Biochemist: The target is a WXG100 family type VII secretion target from Eubacteriales.

Target sequence: MIIEVNHKTLRTVATAIKNYCSFQESEMNLADAEIKSMLLSGWLGPDAQQFGREWECINEKGSTSAELRESLENLAENLIACANEYQTAQEDSVNEASLLPKYFYW

Starting minibinder: DDEALRAFKKAMKELVERAVVDDDVEDDVFVVFKEAIELFMEEAVDKLFRRHPGLSPENKRKIRRILRVAFMDPLDKLEDEADEDQ

Every structure and binding effect we discuss is computed, not measured.

The first trial changes the binder's I to R at position 63 and L to Y at position 67. How does predicted affinity compare with our reference, the starting design?

Structural biologist: It falls far short, so the reference stays. On binder helix 3, R63 gains a salt bridge to target E54 but leaves W43, while Y67 trades target M28 for I58. Disturbed hydrophobic packing may explain the loss, though neither change is tested alone.

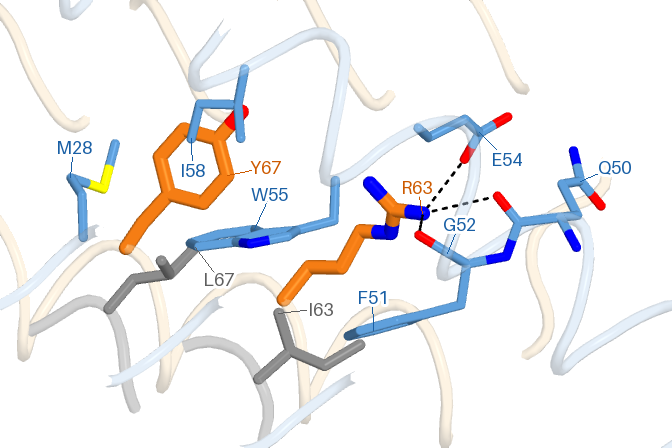
I to R at position 63 and L to Y at position 67, old side chains gray and new orange, with target residues including M28, F51, E54 and I58 blue. Dashes in these pictures mark polar contacts in a single prediction; the text counts only contacts that most of the models share.

Biochemist: Would A to L at position 19 with P to F at position 74 alter binding?

Structural biologist: Yes, it is predicted to weaken. Binder L19 reaches target L10 and V13, but F74 keeps only target Y20 and F23, losing proline's contacts with Q24 and E27. Either change could be responsible.

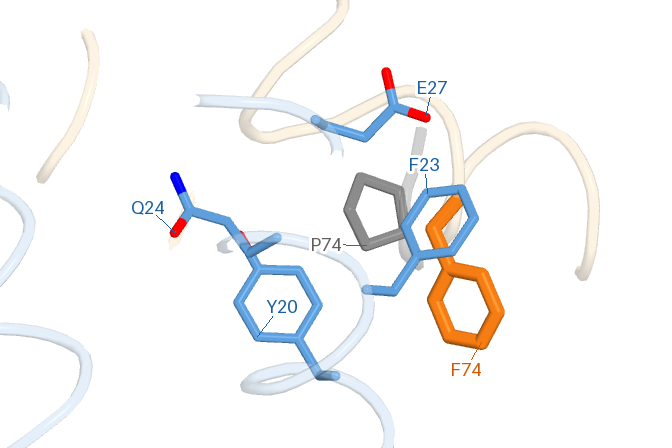
P to F at position 74, with target Y20, F23, Q24 and E27.

Biochemist: Which way does L to D at position 75 shift affinity?

Structural biologist: Sharply downward, in the prediction. This helix 3 leucine rests against target Y20, whereas aspartate finds no lasting partner. A short, charged side chain probably cannot replace hydrocarbon against that ring.

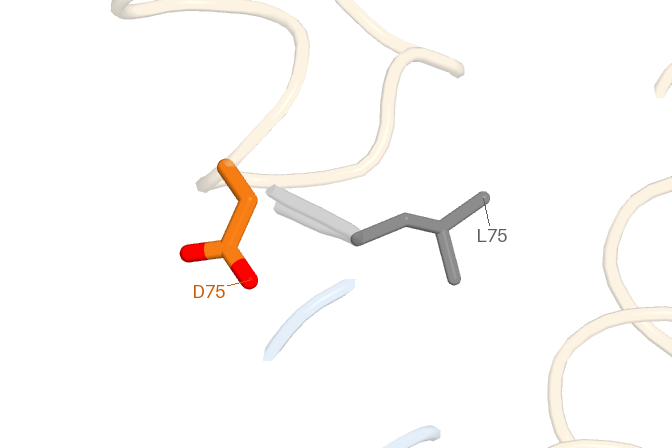
L to D at position 75, with the old binder laid onto the new pose.

Biochemist: Is binding gained or reduced with N to R at position 59?

Structural biologist: Neither; modelled binding is about the same, and the reference stands. Asparagine touches target W43 and L44, while arginine retains W43, which may be enough at this loop.

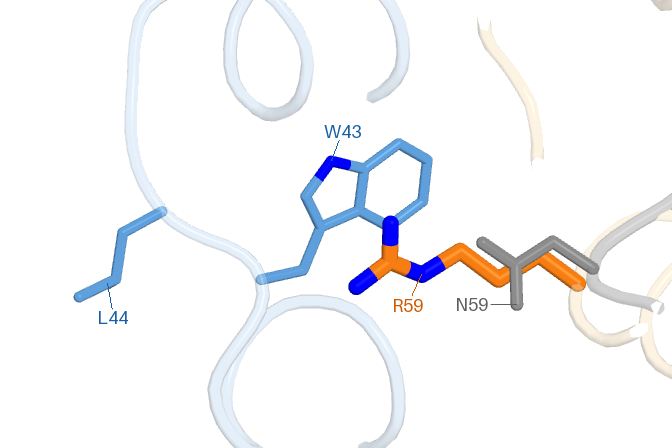
N to R at position 59, with target W43 and L44.

Biochemist: Up, down or flat after A to V at position 44 and R to K at position 51?

Structural biologist: Flat, by prediction, so neither is kept. On binder helix 2, valine settles against target T64, which alanine only grazes. Lysine preserves the positive charge and the salt bridge to target E54.

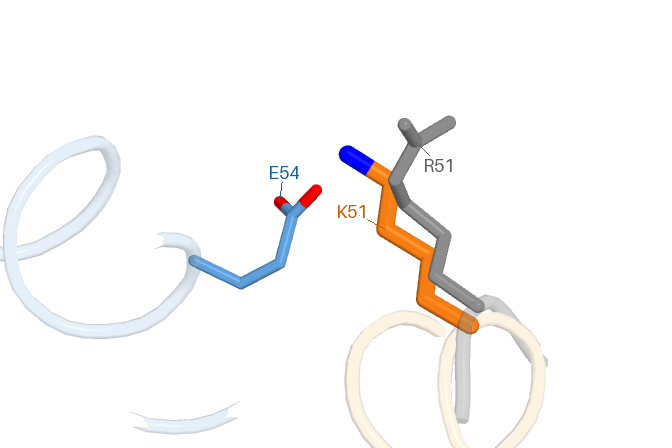
R to K at position 51, with target E54.

Biochemist: How does R to I at position 51 with I to V at position 63 compare with the reference?

Structural biologist: Its predicted affinity falls short. Binder I51 touches target E54 but cannot form the salt bridge, and V63 exchanges target W43 for I35 and M38 while keeping F51. Either loss could matter.

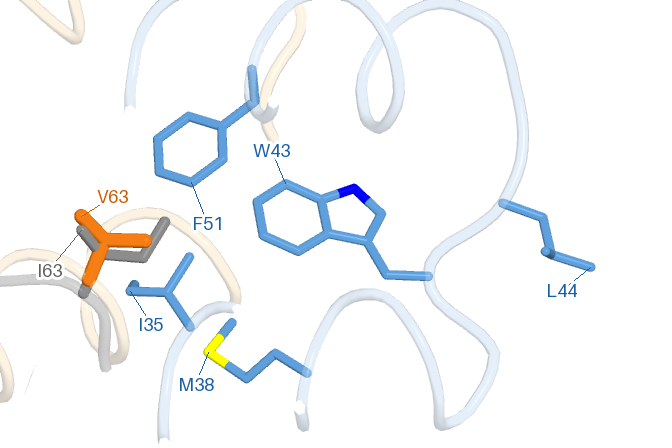
I to V at position 63, with target I35, M38, W43 and F51.

Biochemist: Would E to D at position 26 make the design bind differently?

Structural biologist: Yes, more strongly in the prediction, and this becomes the reference. The loop glutamate only brushes target T9, and aspartate has no stable contact. Nearby binder D23, however, now meets target N6 and hydrogen-bonds to T9, so the shorter side chain may help indirectly by letting the loop settle.

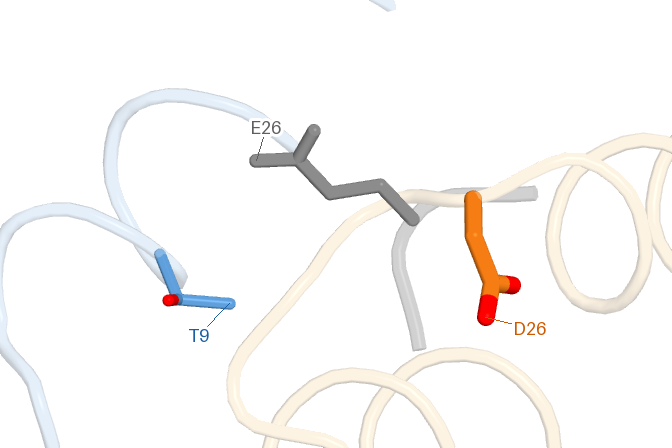
E to D at position 26, with target T9.

Biochemist: With D26 carried forward, where does V to R at position 20 move affinity?

Structural biologist: Downward, as computed. Valine on helix 1 nestles against target V5 and L10, while arginine merely skims target N6, Y86 and L100. A long, charged side chain seems ill suited to this nonpolar patch.

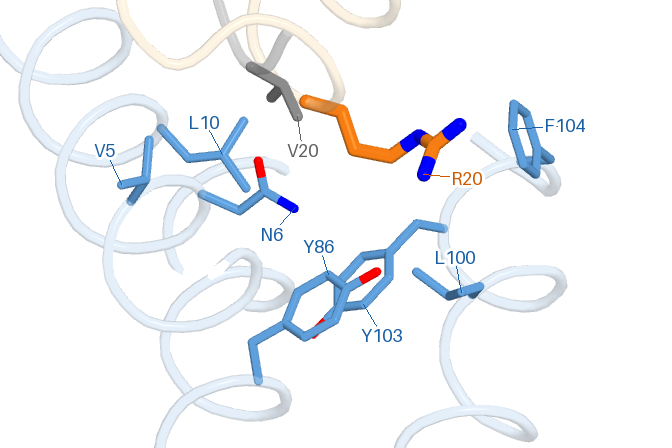
V to R at position 20, with target V5, N6, L10, Y86 and L100.

Biochemist: Does D to E at position 23 gain or lose binding?

Structural biologist: It loses predicted binding. Aspartate hydrogen-bonds to target N6 and T9, and glutamate holds neither. Their charge is identical, so the extra methylene probably misplaces the carboxylate.

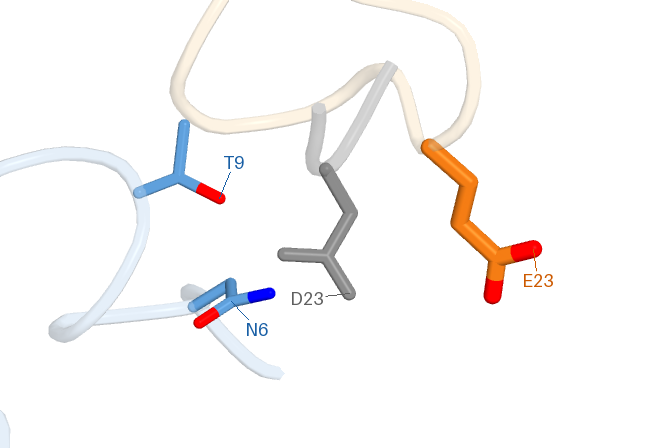
D to E at position 23, with target N6 and T9.

Biochemist: F to L at position 33: up, down or flat?

Structural biologist: Predicted binding is far down. The helix 2 phenylalanine lies against target Y20, while leucine scarcely reaches target L72. Hydrophobicity alone appears insufficient without the ring's reach and flat face.

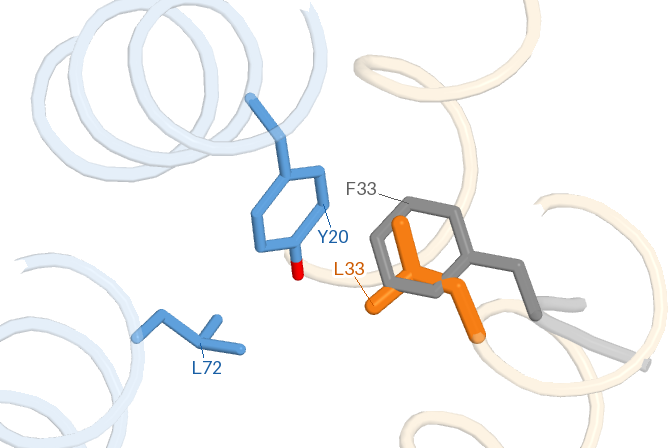
F to L at position 33, with target Y20 and L72.

Biochemist: How does A to F at position 70 fare against the reference?

Structural biologist: It falls far short in modelled affinity. Alanine sits against target E27 and M28, and phenylalanine adds Q24, A31 and S65. Yet binder D23 loses its hold on target N6 and T9, suggesting that the bulky ring shifts the binder at the expense of contacts elsewhere.

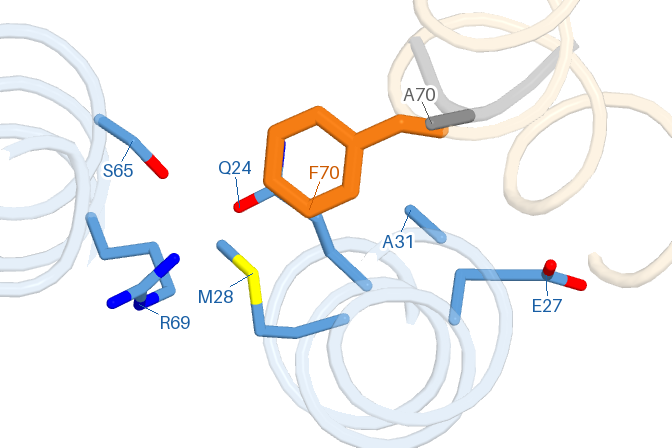
A to F at position 70, with target Q24, E27, M28, A31 and S65.

Biochemist: Would E to K at position 17 affect binding?

Structural biologist: Yes, weaker binding is expected. Both side chains touch target F104, so local contacts don't explain it. The charge reversal might contribute, as might binder K9 losing its hydrogen bond to target W106.

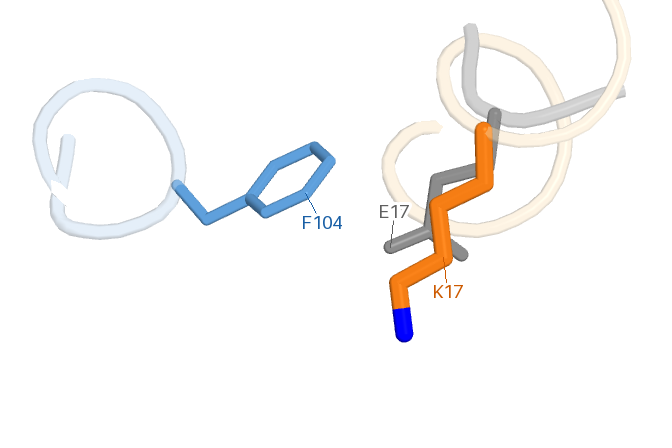
E to K at position 17, with target F104.

Biochemist: What direction do you predict for K to H at position 9?

Structural biologist: Downward; predicted affinity drops. Lysine lies along target W106 and hydrogen-bonds to its backbone, whereas histidine only grazes target S71. It probably lacks the reach.

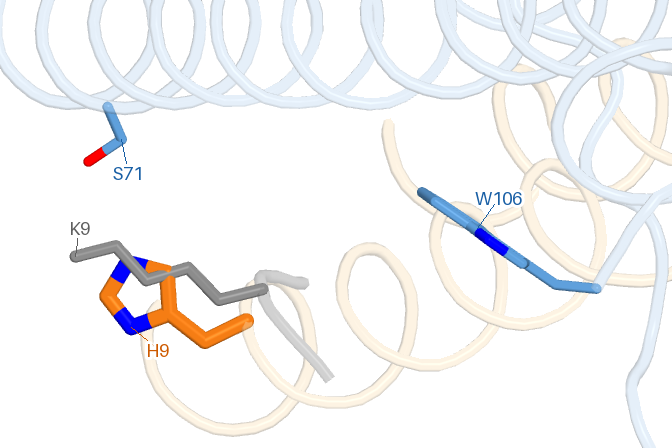
K to H at position 9, with target S71 and W106.

Biochemist: Is binding gained or reduced with A to F at position 19 and F to T at position 71?

Structural biologist: Greatly reduced, in the prediction. Binder F19 loses alanine's faint contact with target T9 and V13. Binder T71 keeps its backbone hydrogen bond to target Y20 but gives up the ring's packing against target M28, S65 and L68. The trial cannot separate these effects.

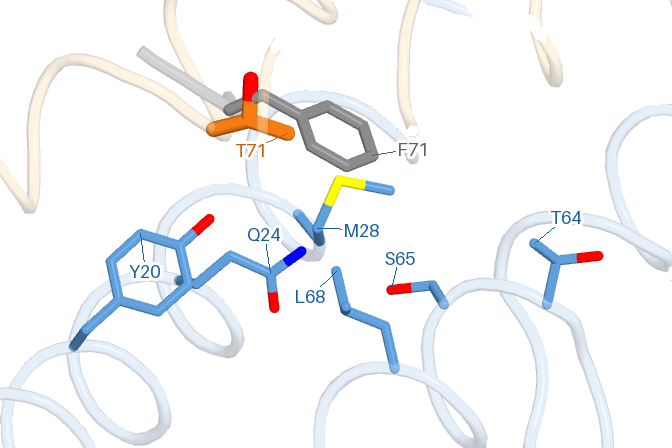
F to T at position 71, with target Y20, M28, S65 and L68.

Biochemist: Up, down or flat for V to L at position 20 with K to R at position 77?

Structural biologist: Down, as modelled. Leucine keeps target V5 but swaps L10 for Y86. Arginine stays against target F23 without lysine's salt bridge to E27. Either could contribute.

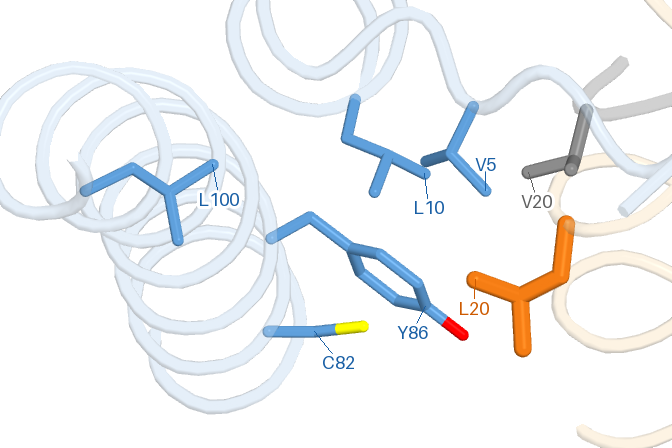
V to L at position 20, with target V5, L10 and Y86.

Biochemist: How does V to M at position 20 with F to V at position 71 compare?

Structural biologist: Its computed affinity is far below the reference. Methionine retains target V5 and L10 and adds L100, while binder V71 keeps only its backbone bond to target Y20. The missing ring is the likelier cause, though it isn't isolated.

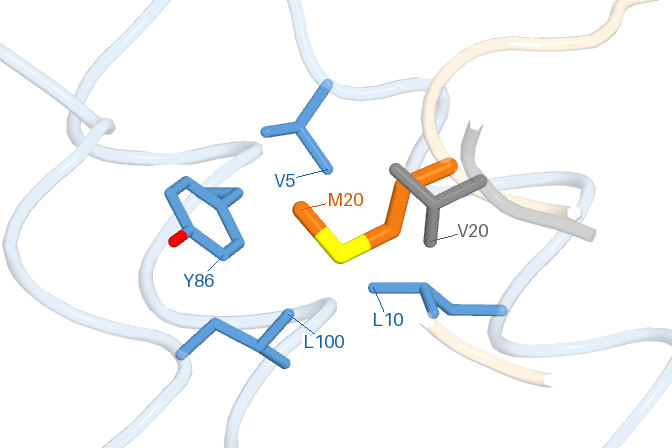
V to M at position 20, with target V5, L10, Y86 and L100.

Biochemist: Would L to W at position 15 with F to I at position 71 bind any differently?

Structural biologist: Yes, much more weakly, by prediction. Tryptophan firms up leucine's marginal contact with target V13. Isoleucine preserves the backbone bond to target Y20 but loses M28, S65 and L68, again suggesting that a smaller, branched residue cannot fill the ring's space. The tryptophan may share the blame.

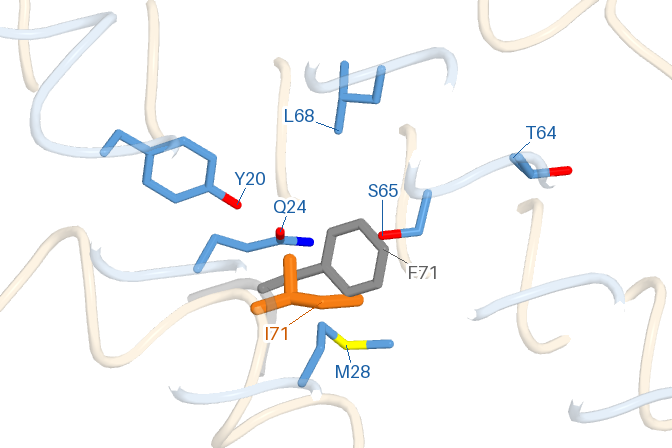
F to I at position 71, with target Y20, M28, S65 and L68.

Biochemist: Which way does affinity move with K to R at position 77 and L to V at position 78?

Structural biologist: Upward; predicted affinity rises, and both changes are kept. Arginine again holds target F23 without the E27 salt bridge. Valine retains leucine's contacts with target A16 and N19 and adds Y20 and F23, perhaps letting helix 3 sit closer. Neither change can be credited alone.

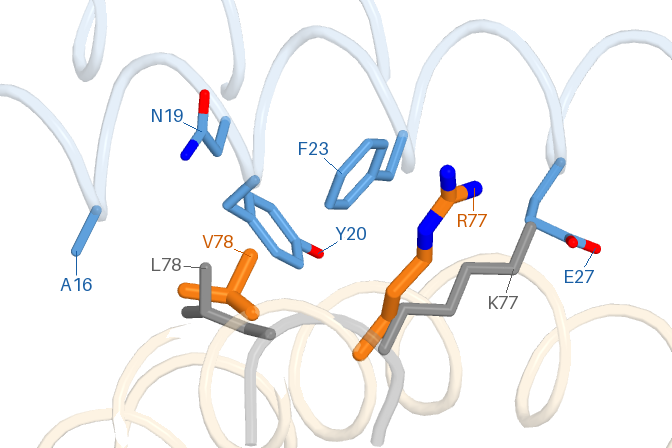
L to V at position 78 and K to R at position 77, with target A16, N19, Y20, F23 and E27.

Biochemist: Which design is best overall?

Structural biologist: The one combining D26, R77 and V78. Its predicted binding is far better than the starting design's, and its interface is modelled with confidence.

Final sequence: DDEALRAFKKAMKELVERAVVDDDVDDDVFVVFKEAIELFMEEAVDKLFRRHPGLSPENKRKIRRILRVAFMDPLDRVEDEADEDQ

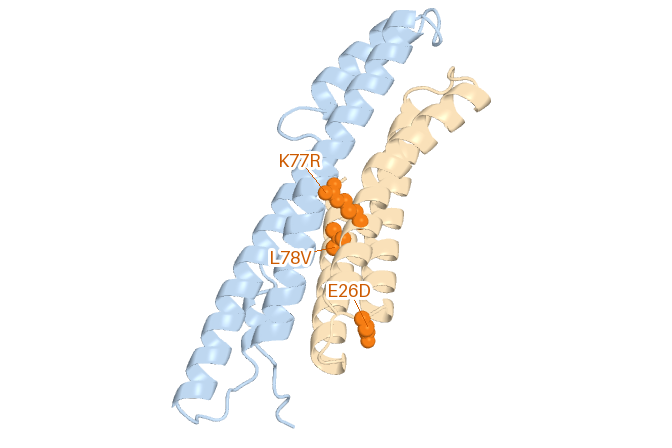
The final complex, target pale blue and binder pale orange, with side chains that differ from the start as orange spheres.

Biochemist: What does this target want from a binder?

Structural biologist: The predictions favor closely fitted hydrophobic packing around target Y20 and F23: aromatic F33, nonpolar L75 and a small A70 nearby on the binder. Paired changes also support, less certainly, binder F71, P74, and V78 with R77, along with I63 against target W43 and F51, and a positive residue at position 51 facing target E54.

Elsewhere on the binder, they favor a long K9 reaching target W106, glutamate over lysine at 17, compact V20 against target V5, and aspartates at 23 and 26, with D23 bonding to target N6 and T9. They disfavor charge at binder positions 20 and 75, bulk at 70, a longer acid at 23, and losing the ring at 33 or, probably, 71.